Researcher: The target is the thiol-disulphide oxidoreductase DCC from Magnetospirillum: MTESSPVSVYYDGACPVCSREIEAYRRLTPEEAVRWVDVSSCSADELGEGLDRTQALGVFHLRDASGQVLSGVDAFIALWARVPGLGLAARLAALPPSRFILEVGYRVFLRVRPLWRKGR

The starting minibinder is: GLLDFMRAAAPMSPEEFAELSHAILHADEDDDEDGYELAPEMARRMEALADGDEEEARRALERMRRILEERRRRQ

The two are predicted to dock like this:
Amino acid sequence: MTESSPVSVYYDGACPVCSREIEAYRRLTPEEAVRWVDVSSCSADELGEGLDRTQALGVFHLRDASGQVLSGVDAFIALWARVPGLGLAARLAALPPSRFILEVGYRVFLRVRPLWRKGR
Amino acid sequence: GLLDFMRAAAPMSPEEFAELSHAILHADEDDDEDGYELAPEMARRMEALADGDEEEARRALERMRRILEERRRRQ
């Protein structure tokens, strides 16, 4: 049975700040625990059901073991629950006030992100 | 990412965080010059922390705090 198989993480490999954070998570995470998908270069087949490239490039996504696709802060919380040493952070982050603060912070991050991708 | 942003914002008081977030998120809608100044400084602080440049990270934080203090005085 593969129901306990790894989650899939969909990230933008072309975003330097995004990639640096993902590399930090990968370093802490057992190889078999998470399937890391670079949406900037992956094939459409690698995205799976319910997710297209435009969505995956715009916001962080995670597909859990049941096949459910999470996005944004919920995806980060799910990832943190899988990273050794971040379990308590994930539990605290899931609380309603904490989640709201993280959602605000993530929206601010998304507004700041284009400044690193600036190629005007 | 998200954690890099939260790390960069960690020294800020709840009031500073709320003001920073509001200015950046509503900069276009409100034509908010503070938001246009704060976003590059936050980007600079995040980049400095990732590079281990503690002095630049501290200077960027100080610049953001000055912008927020002046903004508060105008209200």

Modeller: Every structure and outcome here is predicted, not measured.

Researcher: What does Leu3→Arg do? This leucine in the binder's first helix touches target Glu21, Tyr25 and Trp80, and its backbone hydrogen-bonds to Glu21.

Modeller: The mutant scores below the starting design, which remains the current lead. Arginine keeps only the Tyr25 contact, and binder Gly1 loses its backbone bond to target Val17. Leucine probably fits this partly aromatic patch better.

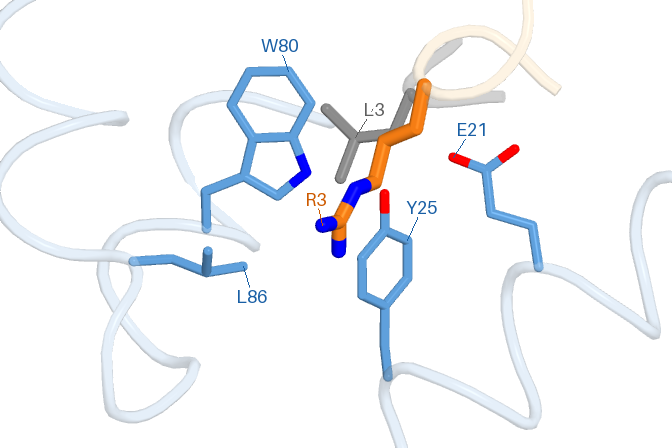
Binder Leu3→Arg beside target Glu21, Tyr25, Trp80 and Leu86, with the old side chain gray, the new one orange and target residues blue. Dashes in these pictures mark polar contacts in a single prediction; the discussion ignores those that don't recur across predictions.

Researcher: And Asp28→Glu, in a binder loop that grazes target Arg111?

Modeller: It is predicted to be tolerated, without gain, and is not kept. Despite its longer reach, glutamate finds no lasting partner on the target.

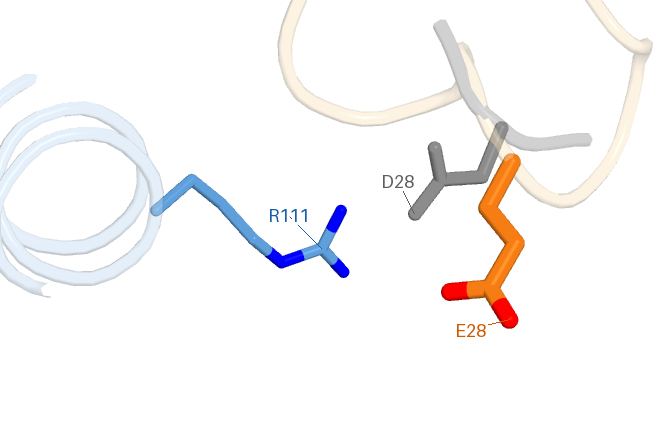
Binder Asp28→Glu near target Arg111.

Researcher: What about Arg7→Leu + Ser21→Ala? Binder Arg7 has no regular target contact, while Ser21, in the second helix, brushes target Val104 and Val108.

Modeller: This pair is predicted to be advantageous and becomes the current lead. Leu7 stays clear of the target, Ala21 only brushes the same valines, and binder Leu3 leaves target Trp80. Alanine may suit a helix facing nonpolar residues, but neither replacement is tested alone.

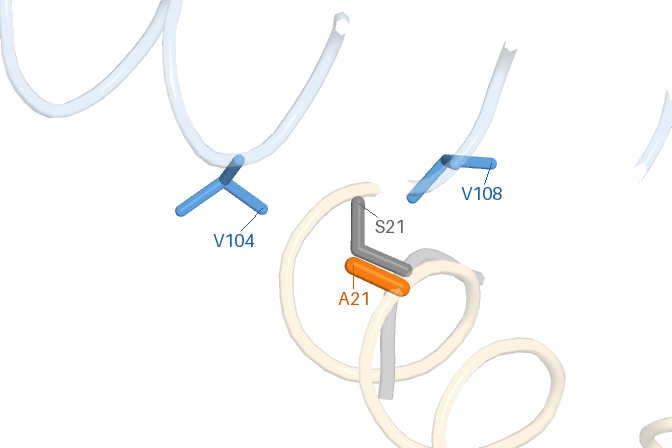
Binder Ser21→Ala beside target Val104 and Val108.

Researcher: How does Phe5→Ile + Met6→Tyr fare? Binder Phe5 lies against target Gly105, Val108 and Phe109, and Met6 against target Leu102.

Modeller: It scores level with the current lead, which stays. Isoleucine keeps phenylalanine's partners, and tyrosine touches target Ile101, Leu102 and Gly105, hydrogen-bonding to their backbone. Losses elsewhere may offset this, including binder Phe17 and Ile24 leaving target Val104 and Val108.

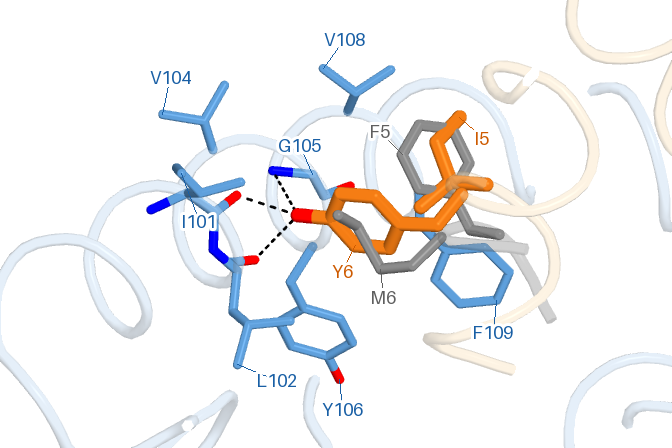
Binder Phe5→Ile + Met6→Tyr along target Ile101, Leu102, Gly105, Val108 and Phe109.

Researcher: And Asp31→Gly, at a binder loop position with no persistent target contact?

Modeller: The prediction is essentially unchanged, so the aspartate stays. Glycine doesn't engage the target either.

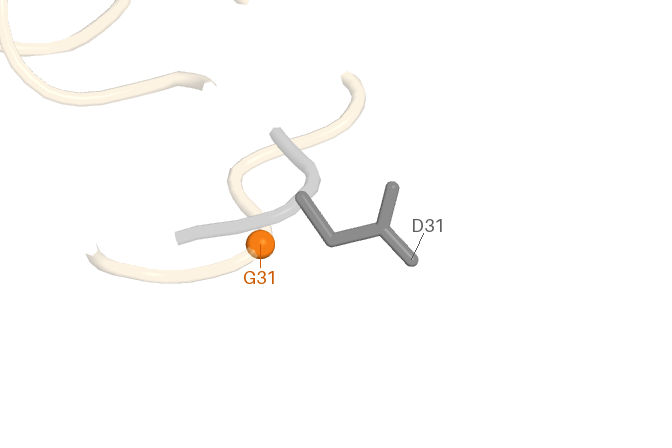
Binder Asp31→Gly, with no target residue close enough to draw.

Researcher: What of Phe17→Tyr + Ala21→Val? Binder Phe17 rests on target Val104, and Ala21 lightly meets Val104 and Val108.

Modeller: The combination is computed to be unfavorable and is dropped. Val21 sits more firmly against both valines, but Tyr17 trades Val104 for target Ile101 and hydrogen-bonds to the backbone of Ile101 and Gly105. Binder Glu47 also loses target Trp116. The extra bulk may shift how the binder sits, though either replacement could be responsible.

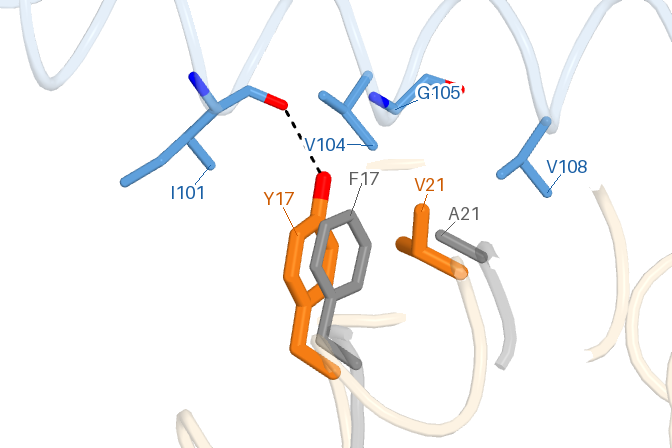
Binder Phe17→Tyr + Ala21→Val beside target Ile101, Val104, Gly105 and Val108.

Researcher: Does His22→Tyr matter? This second-helix binder residue has no stable contact with the target.

Modeller: It scores about the same as the current lead and is left out. Tyrosine likewise finds no partner.

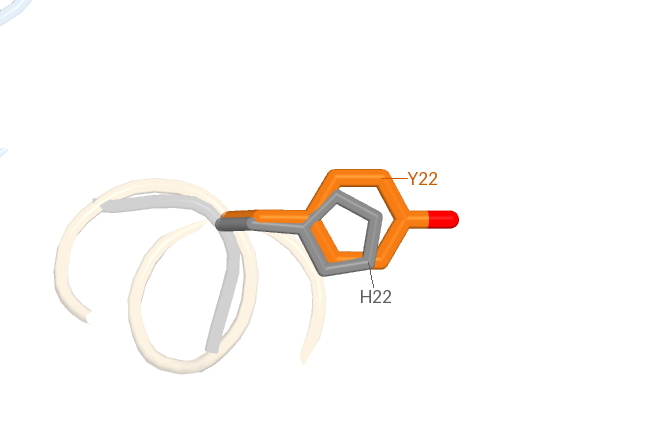
Binder His22→Tyr, with no target residue within drawing distance.

Researcher: What happens with Leu3→Phe? Binder Leu3 now touches target Tyr25 and keeps its backbone bond to Glu21.

Modeller: That is predicted to be damaging, so leucine stays. Phenylalanine retains the backbone bond but swaps Tyr25 for target Trp80, and binder Gly1 again loses target Val17. Hydrophobicity alone seems insufficient, since both larger side chains appear to disturb the binder's N-terminus.

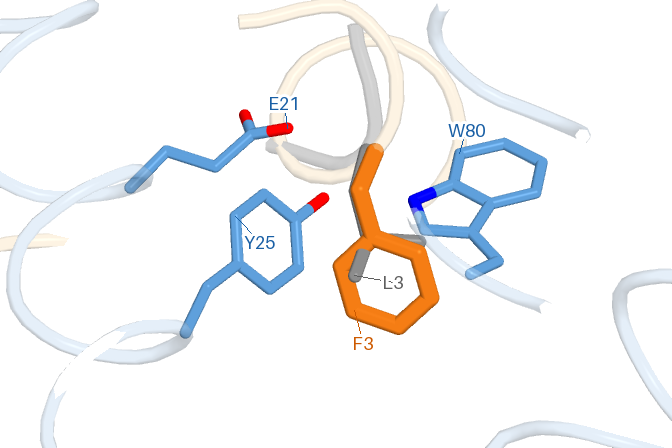
Binder Leu3→Phe among target Glu21, Tyr25 and Trp80.

Researcher: And Asp4→Asn + Phe5→Trp? Binder Asp4 bonds to target Glu21 through its backbone, with their negative charges close together. Phe5 covers target Gly105, Val108 and Phe109.

Modeller: The pair is predicted to be tolerated, no more, and is not adopted. Asparagine removes the charge clash, keeps the bond and adds target Val17 and Phe109. Tryptophan exchanges Val108 for target Ile101 and Leu102. Binder Gly1 loses its bond to Val17 and Ile24 its bond to target Arg111, so gains and losses may cancel.

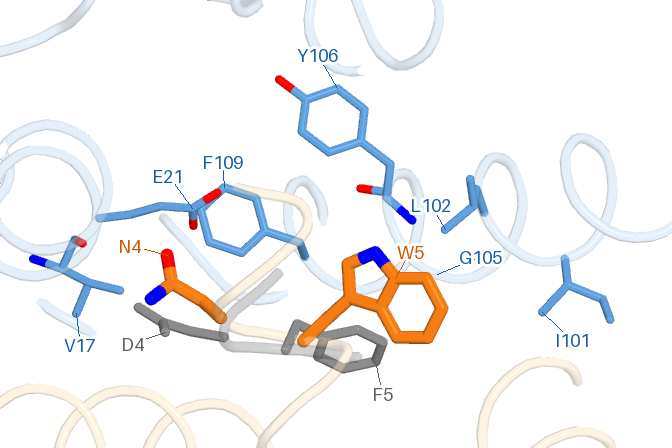
Binder Asp4→Asn + Phe5→Trp near target Val17, Glu21, Ile101, Leu102, Gly105 and Phe109.

Researcher: What about Tyr36→Arg, in the binder's third helix? The tyrosine makes no consistent target contact.

Modeller: This mutant scores above the current lead and replaces it. Arg36 doesn't engage the target either, but binder Leu25 gains side-chain contact with target Arg111, and binder Glu47 meets target Arg117 and hydrogen-bonds to its backbone. The effect is presumably indirect, perhaps through how the helices settle.

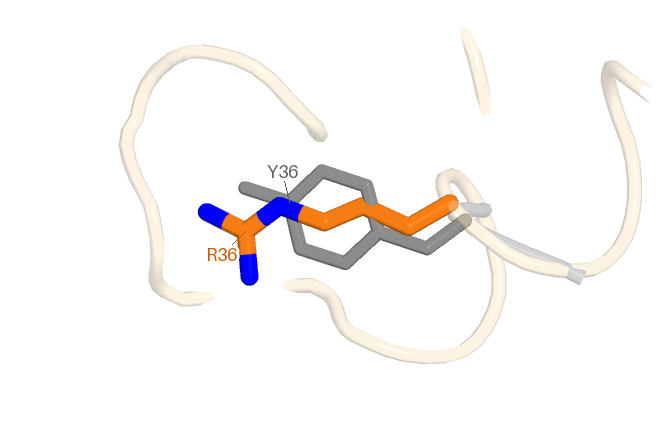
Binder Tyr36→Arg, with no target residue near enough to show.

Researcher: How does Leu3→Arg behave in this background, where binder Leu3 shows only its backbone bond to target Glu21?

Modeller: It scores far below the current lead and is discarded. Arginine keeps that bond and touches target Glu21 and Tyr25, yet the newly gained contacts of binder Leu25 and Glu47 disappear. A larger residue here again seems to unsettle other parts of the interface.

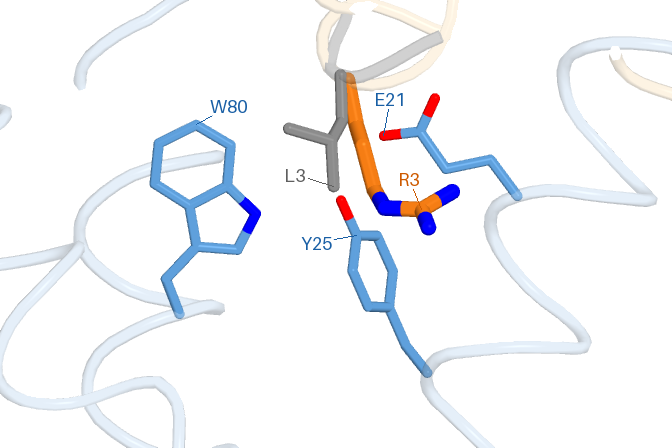
Binder Leu3→Arg next to target Glu21, Tyr25 and Trp80.

Researcher: And Asp31→Gly + Ala60→Ser? Neither the binder's loop aspartate nor its fourth-helix alanine holds on to the target.

Modeller: Together they are computed to be favorable, giving a new current lead. Neither new residue engages the target, so contacts don't explain it. Asp31→Gly was neutral earlier, but in another background, so Ser60 can't take sole credit.

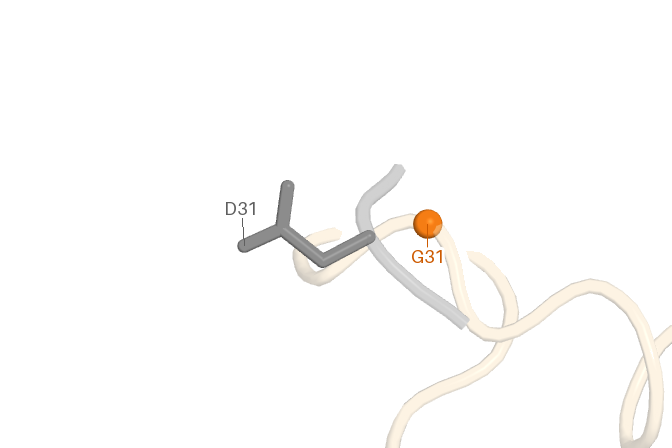
Binder Asp31→Gly, shown without target residues because none is close.

Researcher: What does Met46→Arg + Ala50→Arg do? In the binder's third helix, Met46 contacts target Phe109 and Trp116, and Ala50 contacts target Arg20 and Trp116.

Modeller: It is predicted to be severely damaging and is rejected. Arg46 trades Phe109 for target Val17, while Arg50 leaves Trp116 and brings its positive charge beside Arg20. Lost aromatic contact and charge repulsion are both plausible causes.

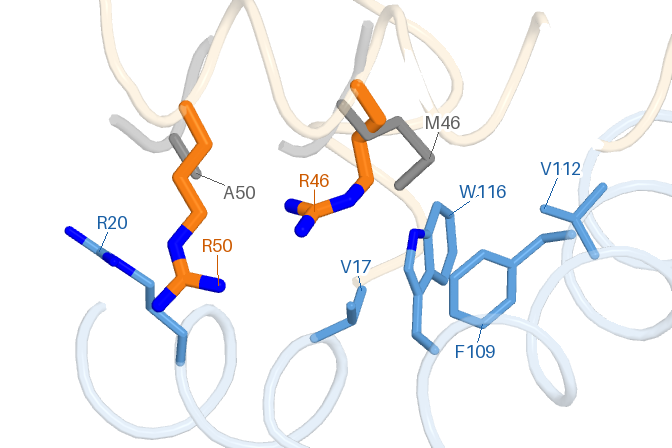
Binder Met46→Arg + Ala50→Arg among target Val17, Arg20, Phe109 and Trp116.

Researcher: What about Phe17→His + Ala50→Pro? Binder Phe17 leans on target Val104, and Ala50 on target Arg20 and Trp116.

Modeller: The mutant scores well below the current lead, which stands. The more polar histidine makes no lasting target contact, and proline keeps only Arg20. Binder Phe5 also loses target Phe109. Proline may distort the helix, but the two effects can't be separated.

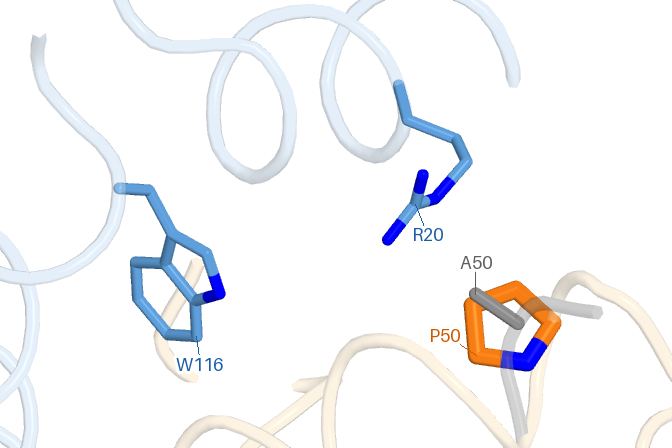
Binder Ala50→Pro beside target Arg20 and Trp116.

Researcher: And Met42→Phe + Glu47→Gln? Binder Met42 touches target Val112. Glu47 lies along target Trp116, Arg117 and Arg120, bonding to the Arg117 backbone and forming a salt bridge with Arg120.

Modeller: This is computed to be strongly unfavorable and is not carried forward. Phe42 still meets Val112. Gln47 keeps the backbone bond and hydrogen-bonds to Trp116, but loses Arg120. Removing a negative charge beside this basic loop is a likely cost, though phenylalanine's bulk may contribute.

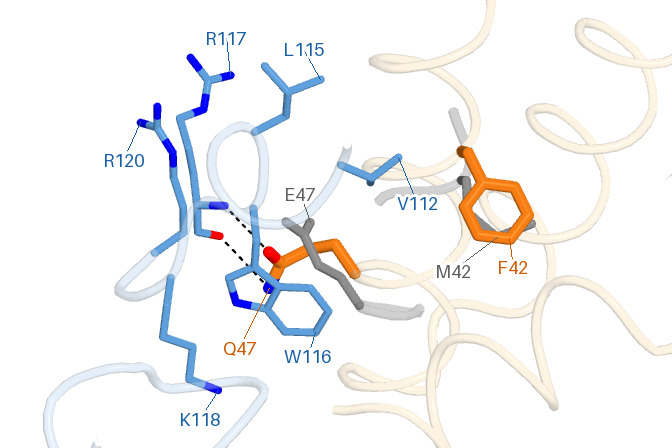
Binder Met42→Phe + Glu47→Gln near target Val112, Trp116, Arg117 and Arg120.

Researcher: How about Leu2→Asn + Phe5→Ser? Binder Leu2 nestles against target Phe76, Trp80 and Tyr106, with a backbone bond to Glu21. Phe5 spans target Gly105, Val108 and Phe109.

Modeller: It scores far below the current lead and is set aside. Asn2 stays among the aromatic rings but loses the Glu21 bond. Ser5 keeps only Gly105, hydrogen-bonding to its backbone. Polar groups probably serve these nonpolar surfaces poorly, which fits the tolerated mutants carrying isoleucine or tryptophan at position 5.

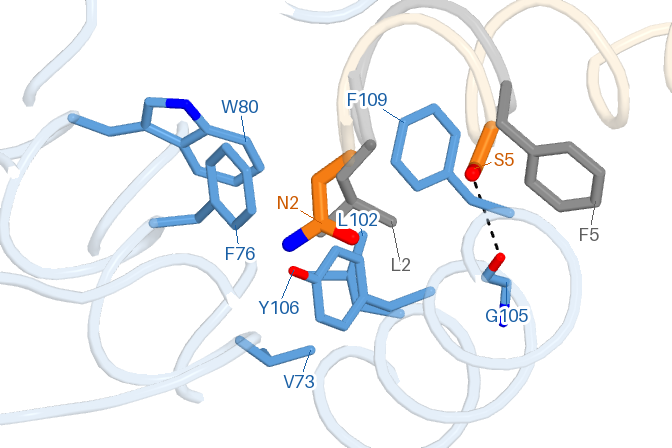
Binder Leu2→Asn + Phe5→Ser among target Phe76, Trp80, Gly105, Tyr106 and Phe109.

Researcher: Which design comes out best overall?

Modeller: The one carrying Arg7→Leu + Ser21→Ala + Asp31→Gly + Tyr36→Arg + Ala60→Ser. It scores far above the start, with a confidently predicted interface: GLLDFMLAAAPMSPEEFAELAHAILHADEDGDEDGRELAPEMARRMEALADGDEEEARRSLERMRRILEERRRRQ

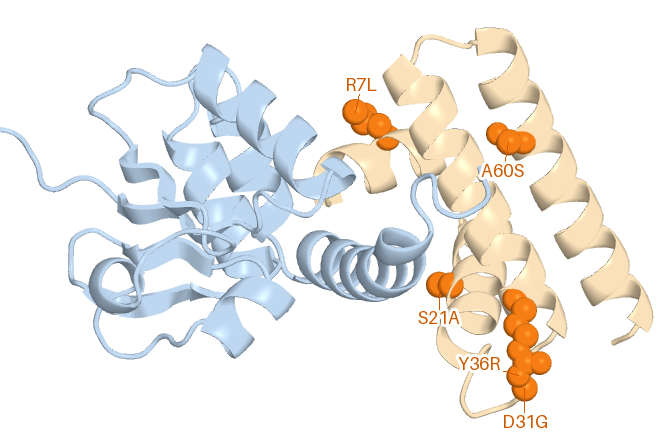
The final complex, with the target pale blue, the binder pale orange and side chains that differ from the start as orange spheres.

Researcher: So what does this target want from a binder?

Modeller: The predictions favor a hydrophobic core of contacts. Binder Leu2 sits against target Phe76, Trp80 and Tyr106, a sizeable nonpolar residue at binder position 5 covers target Gly105 and Phe109, and binder Phe17, Ile24 and Leu25 line the same target helix. Binder Met46 and a small Ala50 meet target Trp116.

At the edges, they favor binder backbone bonds to target Val17 and Glu21, leucine at binder position 3, and acidic binder Glu47 and Asp51 facing target Arg117 and Arg120.

They disfavor arginine or phenylalanine at binder position 3. Judging from paired replacements, also avoid polar residues at binder positions 2, 5 and 17, arginine at 46 or 50, proline at 50, and losing the charge at 47. The predicted gains all come from positions with little or no direct target contact, so those deserve attention too.